Designing a minibinder against a glutaredoxin family protein

The surface covered by the binder ran from a cysteine-bearing loop and the helix after it, across a hydrophobic patch, to neighboring loops of mixed aromatic and polar character. It belonged to a glutaredoxin family protein from a Gammaproteobacteria bacterium. All structures and binding effects described here were predicted by computation, and none was measured.

Target sequence: MSERLRVYVRHGCHLCDDMLLALEAVKTRWSFELEITDISGDEALEACYGTRIPVLQGEQTEICYYFLDEEALQAYFSRT

Starting binder, 83 residues: SDEDLMSEEVKEIMYKAIEEVAEEVAKYDLDEIMAMFLFLNRVHRGIKSKLSLEEYKLVFRWIDKNKGRILKKIREKKEKISQ

A model of the two together, with the target as the first chain:
């Protein structure tokens, strides 16, 4: 089963577009599925993530935010 | 890790973004979450094709550490635009 990652985004987010493109490019190195969650209009998600989007979230841990950090992603996939 | 690591061009882009976001905050009465979102978007658009990846990362790490300072400058500019 592929790992499932989530990206928290907002409509009109240019940084989000770049992170999603970077994530697609690295699928040749790691196997994962992406779930994309738009935080717009969700008060709890806006409070948690609204000033830090895009946020890349793994299983029970945050991987990185603003831009794809490949060292952080490597560290995440190196966990058992 | 501080403002001295950024070029004058990047600083000008950030100052312009502060002014433009302040105008939108004044016009639409936006909160600080939306102000920061718009600021990040404008800075990204201004530097995306101009900086190396390492310079780009340094700018956003500086912004992350300085959100309060940035929001204060946006608020000050907004106040000059409105009463």
């Amino acid at each position: 089963m592929s790992e499932r990652l989530r990206v928290y985004v907002r409509h009109g987010c240019h940084l989000c577009d770049d992170m999603l493109l970077a994530l697609e490019a690295v699928k040749t190195r790691w196997s994962f599925e992406l779930e994309i969650t738009d935080i717009s209009g969700d008060e709890a998600l806006e409070a948690c993530y609204g000033t830090r989007i895009p946020v890349l979230q793994g299983e029970q841990t945050e991987i990185c935010y603003y831009f794809l950090d490949e060292e952080a992603l490597q560290a995440y996939f190196s966990r058992t | 890790s501080d403002e001295d690591l950024m070029s004058e061009e990047v600083k000008e882009i950030m100052y312009k973004a502060i002014e433009e976001v302040a105008e939108e905050v004044a016009k639409y009465d936006l909160d600080e979450i939306m102000a920061m979102f718009l600021f990040l978007n404008r800075v990204h658009r201004g530097i995306k094709s101009k900086l190396s990846l390492e310079e780009y990362k340094l700018v956003f790490r500086w912004i992350d550490k300085n959100k309060g300072r940035i929001l204060k400058k946006i608020r000050e500019k907004k106040e000059k635009i409105s009463q």

The binder's second helix lay along target residues Arg10, Cys13, His14, Leu15 and Asp18, while its third faced Tyr65, Tyr66 and Phe67. Both reached the target's Thr51. Each round made substitutions in the binder and compared the result with the parent, the best design up to that point.

1. Phe60→Arg, in the third helix, gave a poorer predicted binder. The phenylalanine had rested against target Leu15, Tyr66 and Phe67, and with arginine the complex could not be modelled reliably. A charged side chain was probably ill suited to this hydrophobic patch.

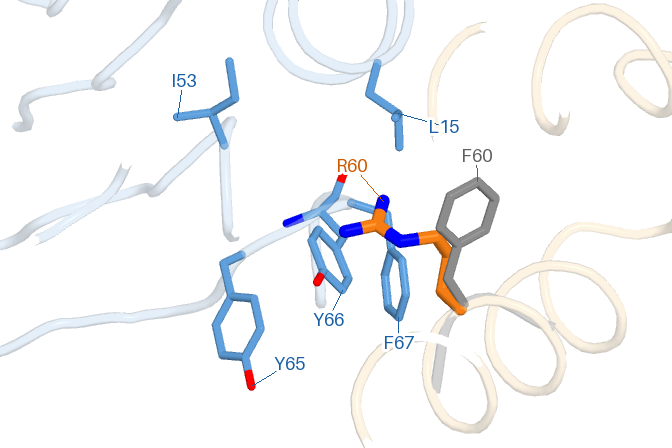
Phe60→Arg overlaid on the parent's pose near target Leu15, Tyr66 and Phe67, with the old side chain gray, the new one orange and target residues blue. Each close-up shows one of several predicted models, with close polar atoms joined by dashes; the text counts only contacts that most of the models share.

2. With Lys48→Val, in the second helix, the design became a far poorer predicted binder. The lysine had formed a salt bridge with target Asp18, and the variant had no dependable placement. Valine, short and uncharged, presumably could neither reach nor complement that carboxylate.

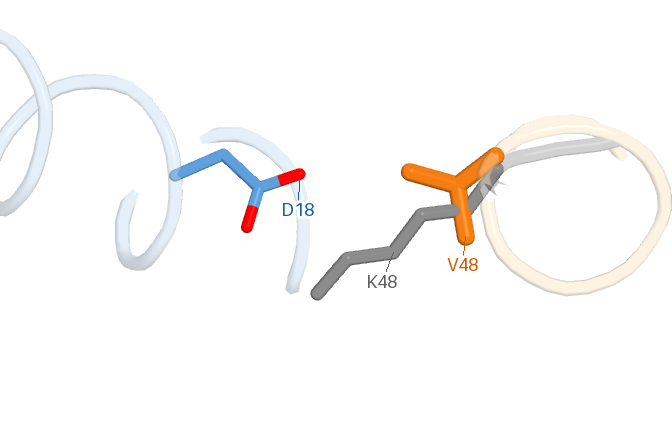
Lys48→Val superposed on the parent's pose, beside target Asp18.

3. Asn41→Glu, also in the second helix, produced a far better predicted binder and became the parent. Asparagine had touched target His14 and hydrogen-bonded to the backbone of Gly12 and His14. Glutamate bonded to the backbone of His14 and Leu15 and to the His14 side chain, while packing against Cys13 and His14. The first turn of a helix exposes backbone NH groups that welcome a negative charge, which may explain the gain.

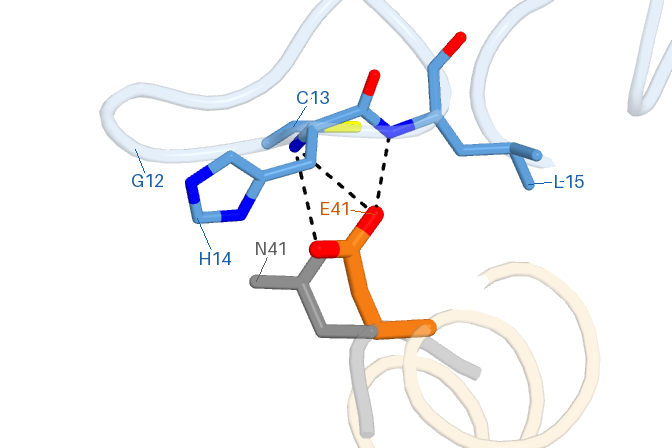
Asn41→Glu with target Gly12, Cys13, His14 and Leu15.

4. Glu41→Ala made a far poorer predicted binder. No trustworthy arrangement of the chains emerged. A methyl group could not accept the hydrogen bonds that glutamate had made with target His14 and Leu15, a likely reason for the loss.

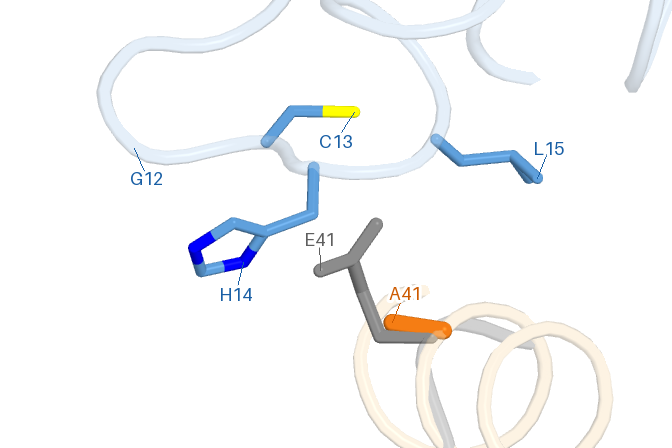
Glu41→Ala laid over the parent's pose, by target Gly12 through Leu15.

5. Glu41→Arg likewise yielded a far poorer predicted binder, whose position on the target was uncertain. Arginine had ample length, but it offered hydrogen-bond donors and a positive charge where the target's backbone at His14 and Leu15 appeared to want an acceptor.

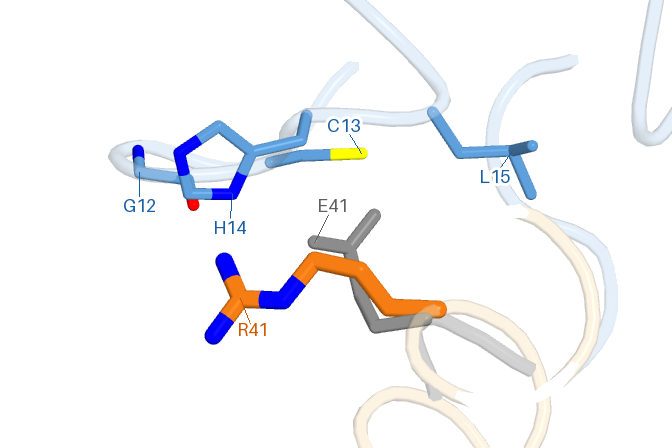
Glu41→Arg on the parent's pose, facing target Gly12 through Leu15.

6. Glu41→Asp and Phe60→Gln together gave a far poorer predicted binder. The pair shortened the acid facing target His14 and put a polar amide where the ring had met Tyr66 and Phe67. No reliable complex was obtained, and this round alone could not divide the blame.

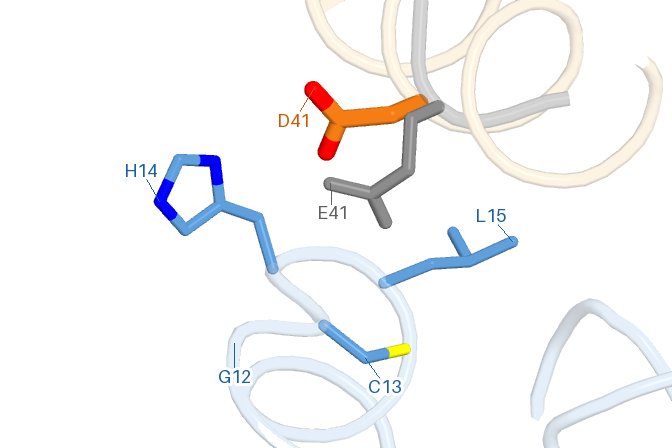
Glu41→Asp near target Gly12, Cys13, His14 and Leu15.

7. Combining Ile33→Leu in the second helix with Glu54→Gly in the third resulted in a far poorer predicted binder. Isoleucine had touched target Glu46 and Gly50, whereas leucine kept only Gly50. Glycine made no lasting contact and removed a negative charge from near target Glu71, which by itself might have helped. The contacts hardly explained so large a drop. Glycine may have destabilized its helix, but neither substitution was tested alone.

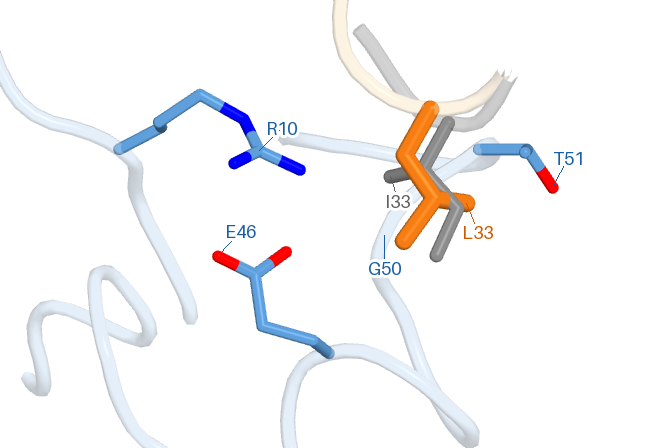
Ile33→Leu among target Arg10, Glu46, Gly50 and Thr51.

8. Glu41→Asp with Lys73→Met was a comparable predicted binder, and the parent was kept. Aspartate still touched and hydrogen-bonded to target His14, though it lost the backbone bonds and the contact with Cys13. Binder Arg45 came to rest on His14, and third-helix position 73 had no stable target contact with either side chain. The shorter acid thus seemed tolerable, at least in this pairing, which cast suspicion on Gln60 in round 6.

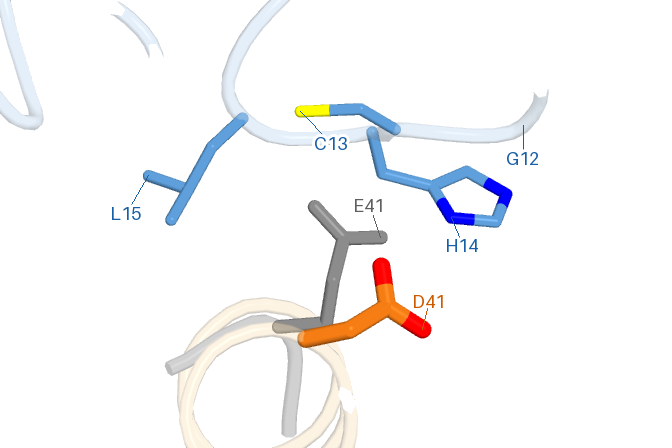
Glu41→Asp alongside target Gly12 through Leu15.

9. Lys67→Gln, in the third helix, made a better predicted binder and was carried forward. Lysine had packed against target Thr51 and hydrogen-bonded to its backbone and side chain, but it also held a positive charge near target Arg52. Glutamine gave up the packing, preserved those bonds and added one to Tyr66. The neutral amide plausibly helped by relieving repulsion while still satisfying its polar neighbors.

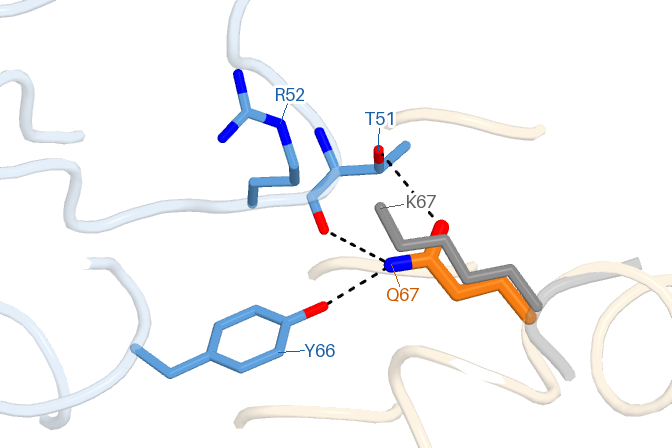
Lys67→Gln with target Thr51, Arg52 and Tyr66.

10. After Arg45→Met, in the second helix, the design was a better predicted binder and took over as parent. In the preceding parent, arginine had made no consistent contact with the target. Methionine settled against target His14, suggesting that a flexible, nonpolar side chain covered the histidine ring more effectively.

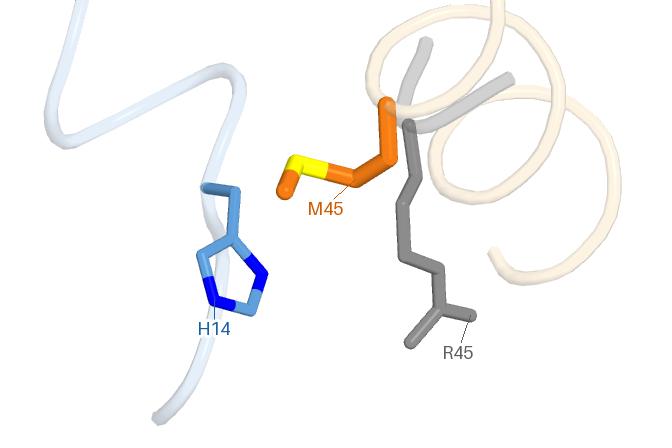
Arg45→Met next to target His14.

11. Leu40→His and Glu41→Met, neighbors in the second helix, gave a far poorer predicted binder. Leucine had leaned on target Tyr66, and glutamate had bonded to His14 and Leu15. The variant could not be placed with confidence. Losing the carboxylate might have been enough, judging from rounds 4 and 5, so the effect of the more polar histidine remained unknown.

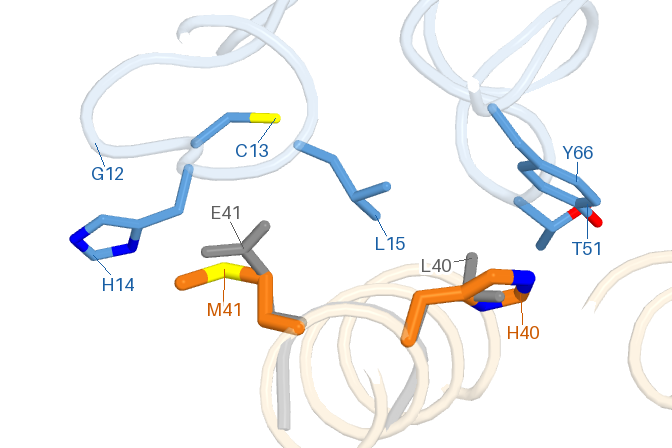
Leu40→His and Glu41→Met overlaid on the parent's pose, with target Gly12 through Leu15, Thr51 and Tyr66.

12. The pairing of Glu41→Ser with Phe60→Met was a far poorer predicted binder, and its binding mode was unresolved. Serine could form hydrogen bonds but lacked glutamate's reach and charge toward target His14 and Leu15. Methionine was hydrophobic but offered no flat ring to Leu15, Tyr66 and Phe67. Either change, or both, could have been responsible.

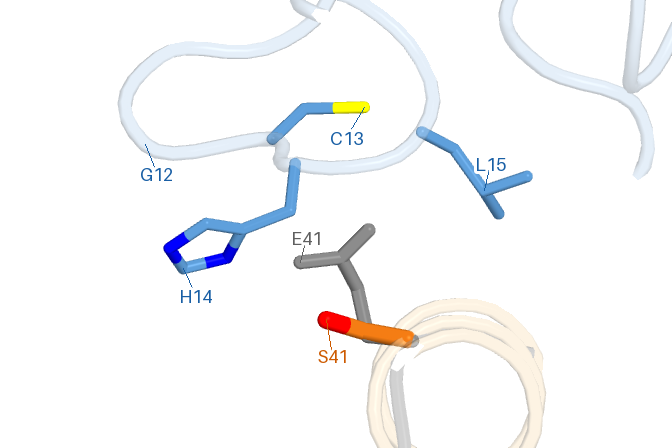
Glu41→Ser superposed on the parent's pose, near target Gly12 through Leu15.

13. Lys48→Gln left the design a poorer predicted binder. The salt bridge with target Asp18 gave way to a glancing contact, and binder His44 stopped packing against that aspartate too. Although the loss was milder than with valine in an earlier parent, length and polarity apparently could not replace the positive charge.

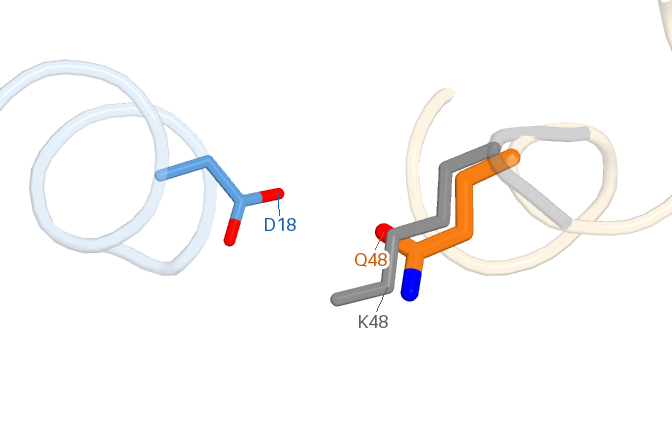
Lys48→Gln opposite target Asp18.

14. Phe60→Leu resulted in a poorer predicted binder. Leucine maintained contact with target Tyr66 and Phe67 but no longer reached Leu15. Around it, binder Arg61 gained contact with Phe67, while binder Tyr56 lost its own. Binder His44 also ceased packing against Asp18, and binder Asp64 lost its hydrogen bond to Tyr66. Hydrophobicity alone seemed insufficient, with the larger ring probably filling the patch more fully.

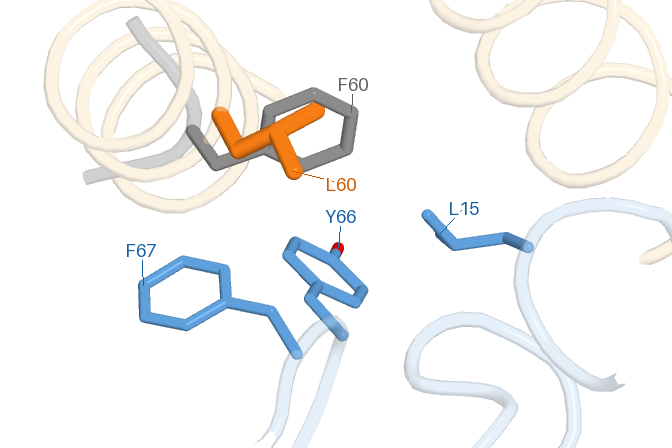
Phe60→Leu against target Leu15, Tyr66 and Phe67.

15. His44→Tyr in the second helix and Tyr56→Gln in the third together made a better predicted binder, which became the parent. Tyr44 retained the histidine's packing against target His14, Leu15 and Asp18 and its hydrogen bond to Asp18, and extended to Phe67. Gln56 touched Phe67 as the tyrosine had, and binder Leu53 joined it there. In exchange, binder Glu41 lost its Cys13 contact and its bond to the Leu15 backbone, and binder Asp64 its bond to Tyr66. The longer ring at 44 may have helped by spanning the site, but neither substitution could be credited separately.

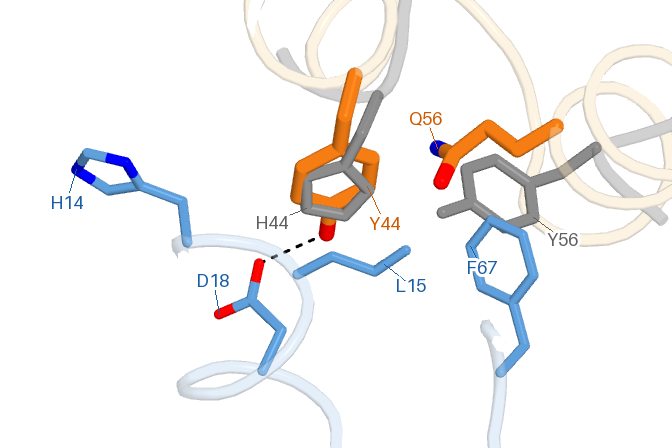
His44→Tyr and Tyr56→Gln with target His14, Leu15, Asp18 and Phe67.

16. Lys57→Met, in the third helix, gave neither a better nor a poorer predicted binder, so the parent stayed. Both side chains lay against target Phe67. That contact probably relied on lysine's hydrocarbon stem, which methionine could mimic without a charge.

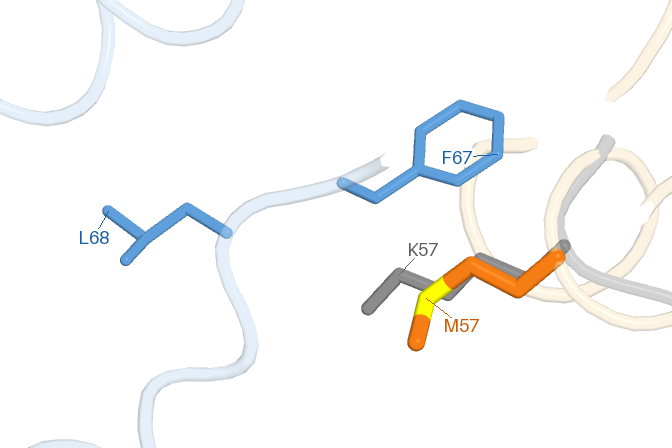
Lys57→Met beside target Phe67 and Leu68.

17. Lys57→Glu produced a far poorer predicted binder. Where lysine had lain against target Phe67, the variant offered no dependable model to inspect. Since neutral methionine had been tolerated, the new negative charge was the likelier problem, perhaps because it sat poorly against the ring or near the target's Asp69 and Glu71.

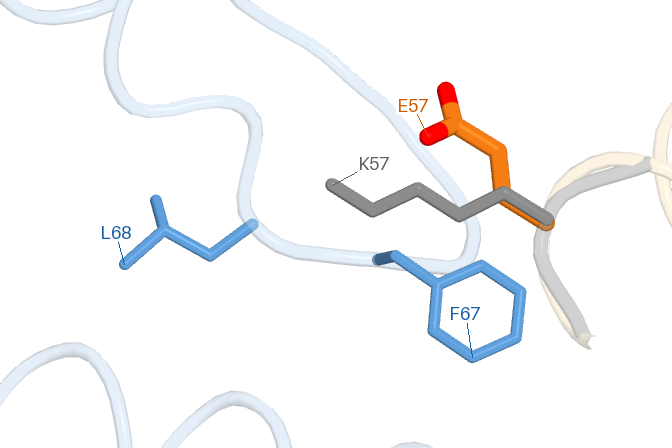
Lys57→Glu laid over the parent's pose, by target Phe67 and Leu68.

The best design overall came from round 15 and carried Asn41→Glu, His44→Tyr, Arg45→Met, Tyr56→Gln and Lys67→Gln. It was a far better predicted binder than the starting design, with a confidently modelled interface.

Final binder: SDEDLMSEEVKEIMYKAIEEVAEEVAKYDLDEIMAMFLFLERVYMGIKSKLSLEEQKLVFRWIDKNQGRILKKIREKKEKISQ

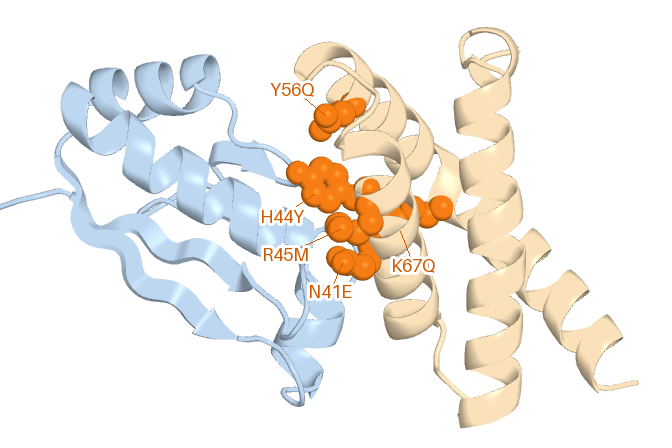
The whole final complex, with the target pale blue, the binder pale orange and side chains that differ from the start as orange spheres.

What did this target want from a binder? Around its His14, the predictions favored an acid at binder position 41, with glutamate the best supported and aspartate tolerated in one pairing. They also favored methionine over arginine at 45, and a lysine at 48 to pair with target Asp18. Across target Leu15, Tyr66 and Phe67, they favored phenylalanine at 60. Tyrosine at 44 with glutamine at 56 was preferred as a pair, and position 57 accepted the long stem of lysine or methionine. Beside target Thr51 and Arg52, a neutral hydrogen-bonding glutamine at 67 was preferred to lysine.

Binder Ile33, Met34, Met36, Phe37, Leu40 and Asp64 supplied further contacts, though none was varied alone. The predictions argued against alanine or arginine at 41, removing the positive charge at 48, a smaller or charged side chain at 60, an acid at 57, and leucine at 33 combined with glycine at 54.